# A helical minibinder against the sheet and loop of an acylphosphatase

This site on the acylphosphatase from Dependentiae bacterium mixes two kinds of chemistry. Lysines, arginines and a few acidic residues lie among aromatic and aliphatic side chains, spread over several strands and an adjoining loop. A binder has to cover the greasy parts while leaving the charges with either water or a partner.

Target sequence: MKKCLKIMFSGDIPENFLKKSVQKYAQDLEIEGTAQHISSDQGVKIIACGLIETVEELLDVIHKEAAKIGIEDIQIEPFIKEKDYRGVFRIIE

Starting minibinder, 72 residues: QSIKEIIEEVLRENDPELYEEFLYLFNSDEEYRESILRLVRNMLEKFGEMTFDKMLDVITLVEEELEEKKQQ

All structures and changes in binding here are computed rather than measured.

In the starting model, the binder's helix 4 makes most of the contacts. Its D57 pairs with target R90, its E63 with target K81 and K83, and its E68 with target K6 and K45, while its E64 hydrogen-bonds to target T34 and Y85. Every mutation is in the binder, and each step is built on and compared with the baseline, the best design so far.

## The carboxylates of helix 4

Predicted affinity with L18->F and E63->Q is severely compromised, so the baseline stays. L18, in helix 2, only grazes target R86, while E63 bridges target K81 and K83. Glutamine keeps the length but removes the charge, a plausible cost. The variant cannot be placed reliably on the target, however, and the larger ring at 18 could also be responsible.

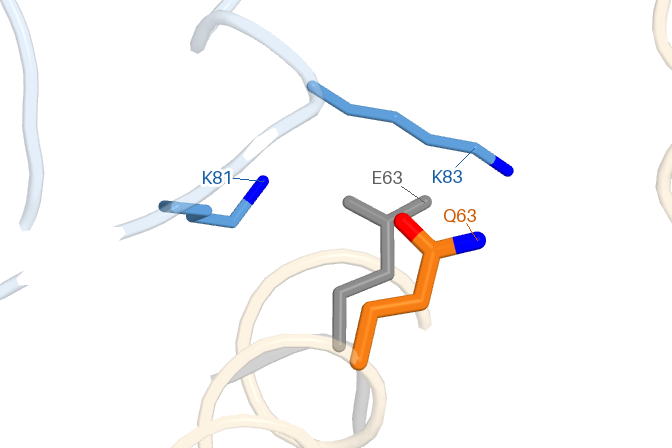
E63->Q laid onto the earlier pose, with the old side chain gray, the new one orange, and target K81 and K83 blue. Here and below, any dashes link polar atoms that lie close in one sampled model; the text goes by what most predictions agree on, which may be fewer bonds.

The binder with D53->S and E64->W should bind far less avidly than the baseline and is set aside. D53 only brushes target R90, but E64 sits against target T34, F79, K81 and Y85. No dependable complex emerges; my inference is that an indole is too bulky here and cannot accept the hydrogen bonds a carboxylate does.

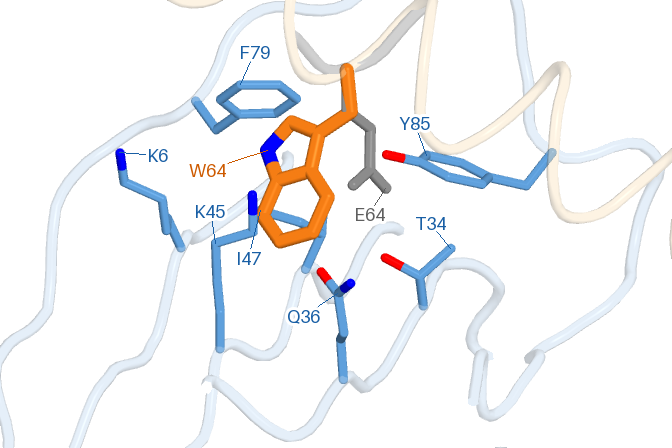
E64->W laid onto the earlier pose, among target T34, K45, F79 and Y85.

Against the baseline, the variant with E64->K and E68->K ranks far lower for predicted binding and is dropped. It has no trustworthy pose, but the chemistry suggests repulsion: E68 pairs with target K6 and K45, and the mutations bring positive charges to that same region.

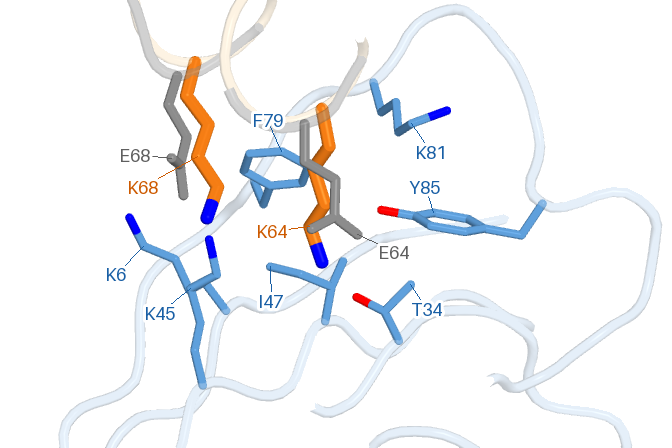
E64->K and E68->K laid onto the earlier pose, near target K6, T34, K45 and Y85.

## The surface around target T34 and Y85

The variant with I6->K and T60->F may well bind more tightly, by prediction, and becomes the baseline. Binder position 6, in helix 1, makes no lasting contact before or after. T60 rests only on target Y85, whereas F60 reaches target T34, Y85, R86 and R90. The ring probably covers surface that threonine leaves open, including the long arginine side chains, though the mutations are not tested separately. Elsewhere, binder F47 gains contact with target E93, and binder E63 loses its salt bridge to target K83.

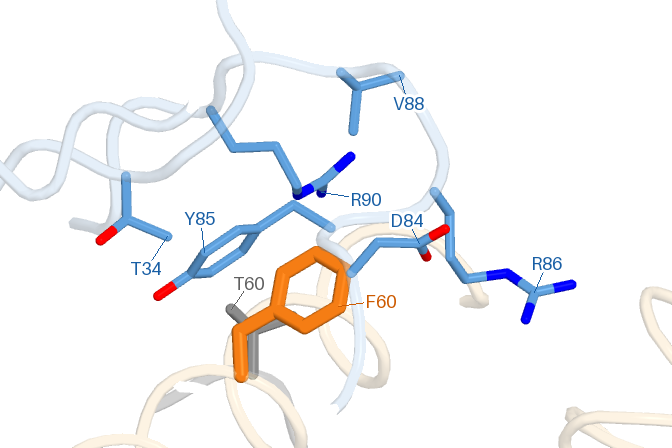
T60->F among target T34, Y85, R86, V88 and R90.

The bottom line on F60->L and E68->D is much poorer predicted binding, and neither is kept. Leucine offers less flat surface to target Y85 and its neighbours, and aspartate may fall short of target K6 and K45. Without a credible pose, either explanation remains possible.

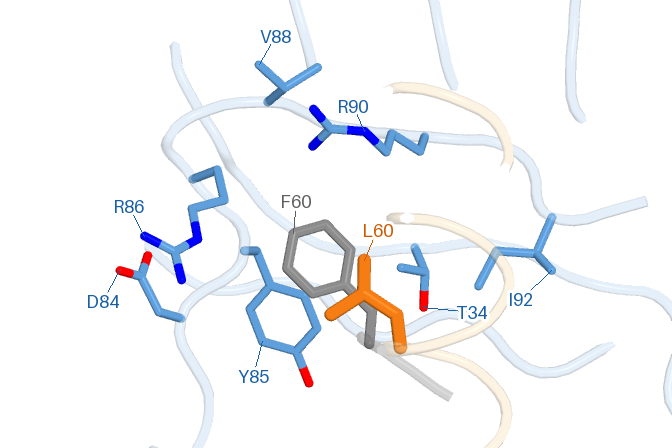
F60->L near target T34, Y85, V88 and R90.

Modelled affinity with K6->I and E64->F falls sharply, so the binder keeps its K6 and E64. The first mutation restores the original residue at a position with no steady contact. The second removes a carboxylate that hydrogen-bonds to target T34 and Y85 and, in this baseline, pairs with target K45. I suspect that loss, although the variant's placement is uncertain.

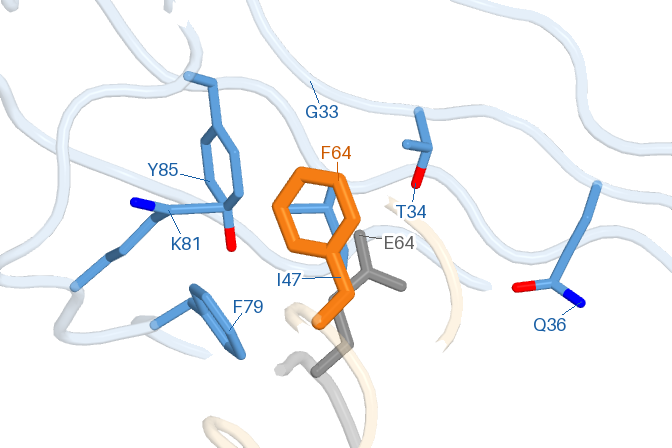
E64->F near target T34, I47, F79 and Y85.

With K46->H and F60->L, the binder is expected to bind far less avidly, and the baseline holds. K46, in helix 3, hydrogen-bonds to the backbone of target E93, which histidine may not reach. No convincing complex is found. Leucine at 60 again accompanies a loss, suggesting that hydrophobicity alone does not replace the ring.

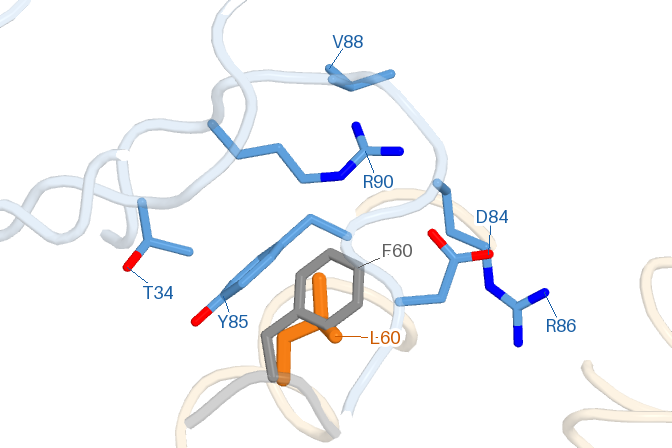
F60->L beside target T34, Y85, R86 and R90.

## The periphery

Benchmarked against the baseline, the variant with P16->E and R41->E ranks higher for predicted binding, and both mutations are carried forward. Neither position, in helices 2 and 3 respectively, holds a steady target contact before or after. Yet binder L18 now settles against target R86, D53 against target R90 and F60 against target V88, while E63 loses its packing against target K81. Added negative charge may suit this basic face, or replacing proline may adjust helix 2; the contacts do not establish the cause.

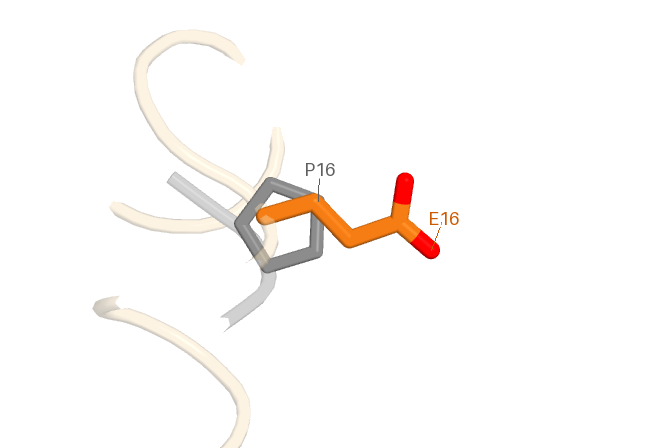
P16->E, with no target residue close enough to be drawn.

Taken together, K54->R and E67->D are predicted to make binding much less tight, and are discarded. In helix 4, K54 pairs with target E93, whereas R54 merely skims target R90. E67 lies against target K81, close to the like charge of target E82, and D67 gains a salt bridge to target K83. That looks attractive, but binder E21 loses its own bridge to K83, E63 loses its bridge to target K81, and F60 leaves target V88. The new ion pair apparently does not repay those losses.

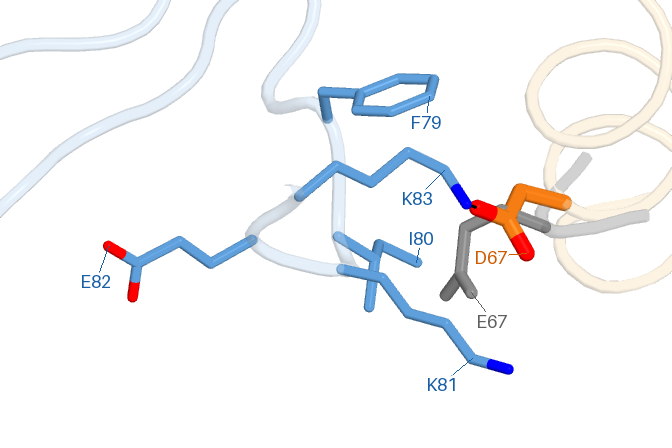
E67->D beside target K81, E82 and K83.

## The target-facing side of helix 4

For F60->M and E68->Q, the prediction comes down to much poorer binding, leaving the baseline in place. A flexible chain replaces the ring lying on target T34, Y85, V88 and R90, and a neutral amide replaces the partner of target K6 and K45. Both could hurt, and there is no reliable pose to distinguish them.

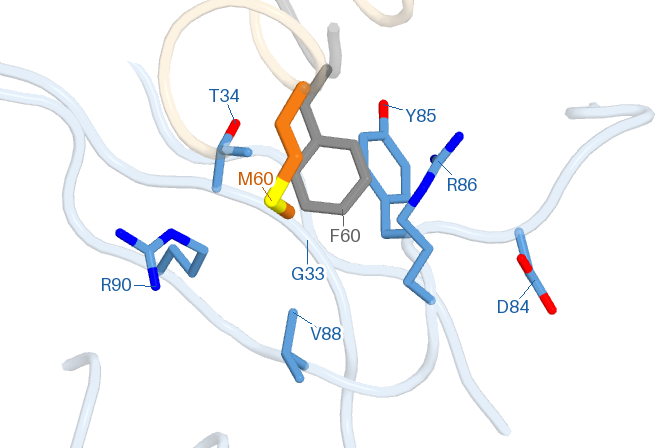
F60->M among target T34, Y85, V88 and R90.

Computed affinity with K54->M and E64->L is badly compromised, and the pair is dropped. These mutations remove the charges that pair with target E93 and K45, respectively, and the variant finds no settled pose. Tryptophan, lysine, phenylalanine and leucine at 64 all accompany large losses, consistent with a need for the carboxylate, though each comes with another mutation.

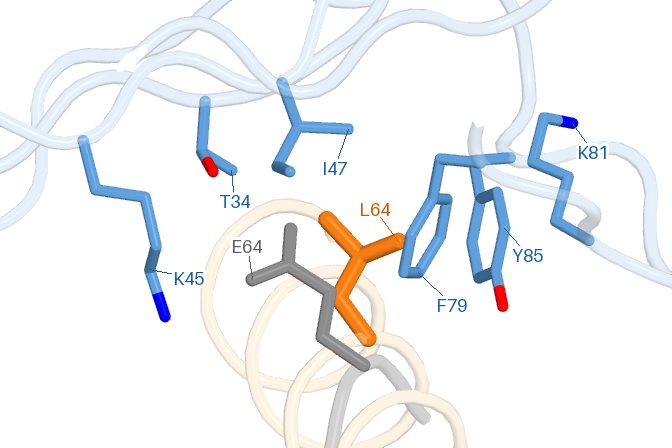
E64->L near target T34, K45, F79 and Y85.

The binder with D53->K and F60->T should bind far less avidly, so the baseline is unchanged. D53 now holds target R90 through a salt bridge, packing and a backbone hydrogen bond, and lysine would probably repel that arginine. Threonine also gives up the broad reach of F60. The modelled complex is too uncertain to confirm either effect.

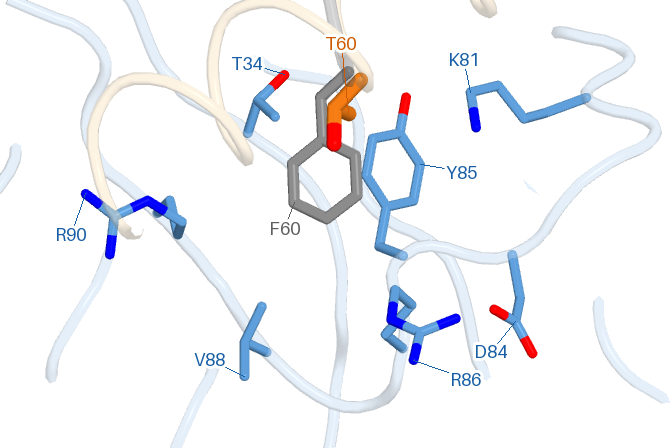
F60->T laid onto the earlier pose, near target T34, Y85, V88 and R90.

Compared with the baseline, the variant with E68->A and Q71->F ranks far lower for computed binding and is not retained. Alanine cannot pair with target K6 and K45 and offers little to target F79. Phenylalanine has no side-chain equivalent of the hydrogen bond from Q71 to the backbone of target I80. This end of the helix plausibly loses its anchoring, though no firm pose shows it.

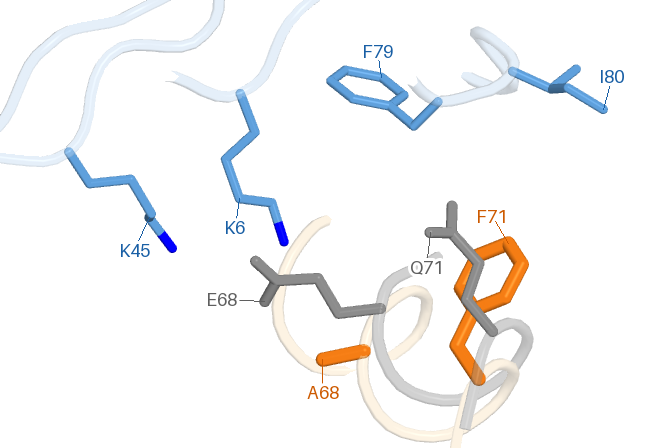
E68->A and Q71->F with target K6, K45, F79 and I80.

The variant with L61->K and E68->I is expected to bind much less tightly and is set aside. Lysine puts a charge where L61 meets the nonpolar target I92, while isoleucine puts hydrocarbon where E68 meets target lysines. Both look mismatched, judging from the baseline, since the variant has no well-defined placement.

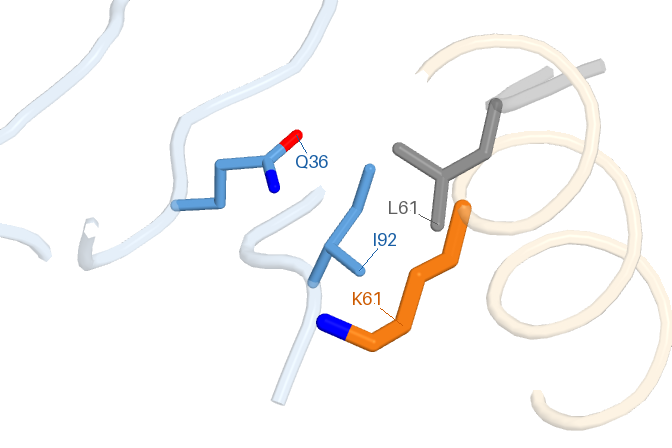
L61->K beside target Q36 and I92.

## The target's loop and terminal strand

The upshot of D15->S and L25->D is much poorer predicted binding, and neither is kept. D15, in a binder loop, pairs with target R86, and L25, in helix 2, lightly touches target K83. Neither replacement keeps a steady contact. Binder K46 and F47 also let go of target E93, and D53 loses its packing against target R90, so the disturbance seems to spread across the interface.

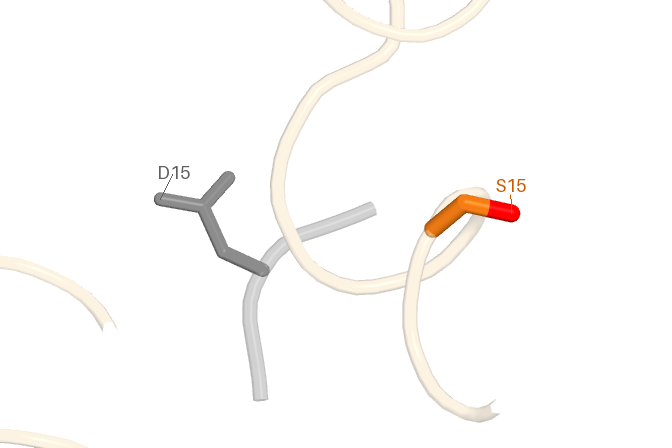
D15->S with the old binder laid onto the new pose and no target residue close enough to be drawn.

Predicted affinity with L25->I and E67->D drops steeply, and the baseline stands. The old contacts, L25 grazing target K83 and E67 resting on target K81, do not explain so large a loss, and no reliable new ones are available. Both replacements favor helices less than the originals, which might also bear on the earlier D67 variant.

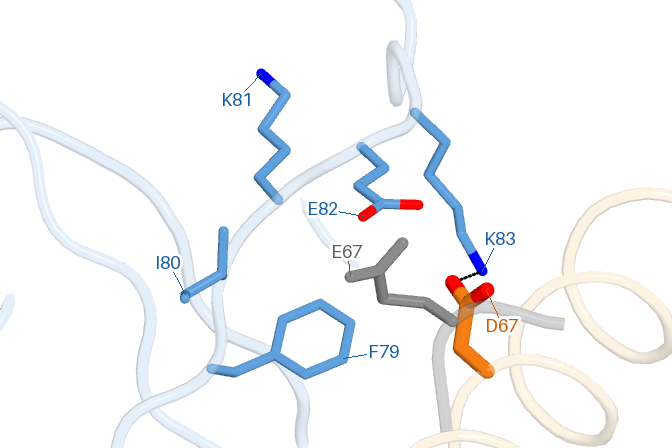
E67->D along target F79, I80, K81, E82 and K83.

With D15->Q and D57->Y, the binder is predicted to bind far less avidly, and the mutations are discarded. They remove the charges that pair with target R86 and R90, respectively. Tyrosine may also crowd target I92, where D57 rests, but the pose is too doubtful to say.

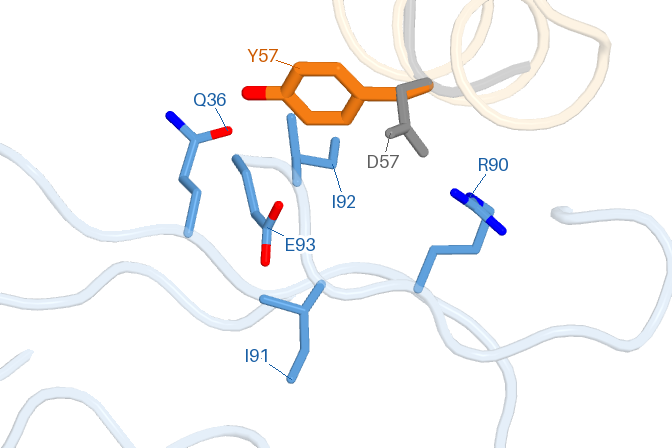
D57->Y laid onto the earlier pose, near target R90, I92 and E93.

Set against the baseline, the variant with L18->Y and E63->I ranks far lower for modelled binding and is not adopted. L18 lies on target R86, while E63 pairs with target K81 and leans on target K83. As in the first step, an aromatic at 18 comes with a neutral residue at 63 and no dependable complex, so crowding and lost charge cannot be separated.

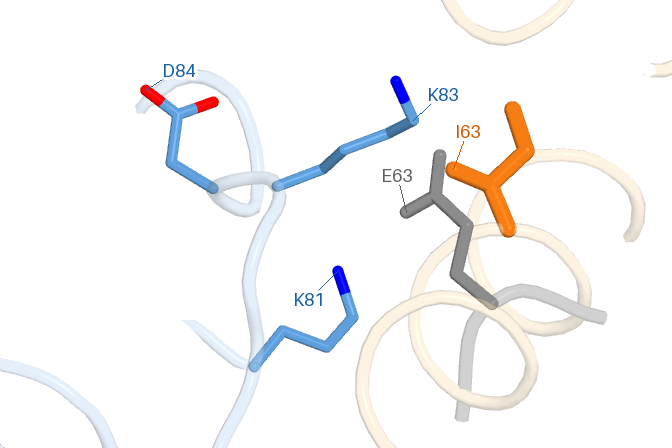
E63->I laid onto the earlier pose, beside target K81, K83 and D84.

## The interface as a whole

The best design carries I6->K, P16->E, R41->E and T60->F. Its predicted binding is far better than that of the start, and its interface is modelled with confidence.

Final sequence: QSIKEKIEEVLRENDEELYEEFLYLFNSDEEYRESILRLVENMLEKFGEMTFDKMLDVIFLVEEELEEKKQQ

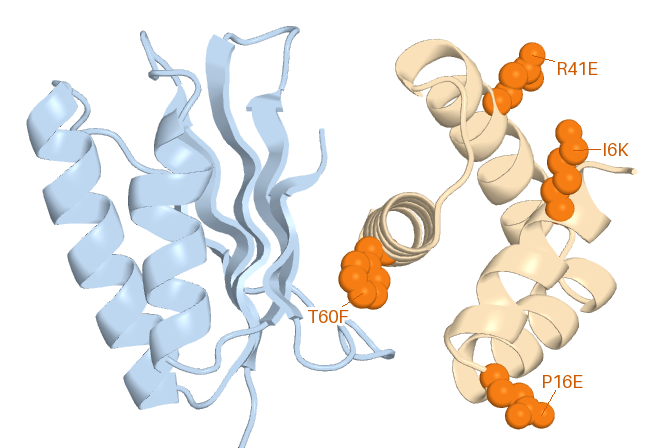
The final complex, with the target pale blue, the binder pale orange and the side chains that differ from the start as orange spheres.

The predictions favor a helix that presents an aromatic ring amid acidic side chains. Binder F60 covers target T34, Y85, V88 and R90, flanked by L56 on target R90 and L61 on target I92. Glutamates at 64 and 68 serve the target's T34, Y85, K6 and K45, and aspartates at 53 and 57 hold its R90. Around the edge, binder D15, E21 and E63 meet target R86, K83 and K81, while binder K54 and K70 answer the acidic target E93 and E82. Extra negative charge away from the contact surface may help too.

Because the mutations come in pairs, the preference at any single position is an inference. With that caution, the predictions argue against replacing the ring at 60 with a nonaromatic side chain, putting charge at 61, or neutralizing, reversing or even shortening the acids that face the target.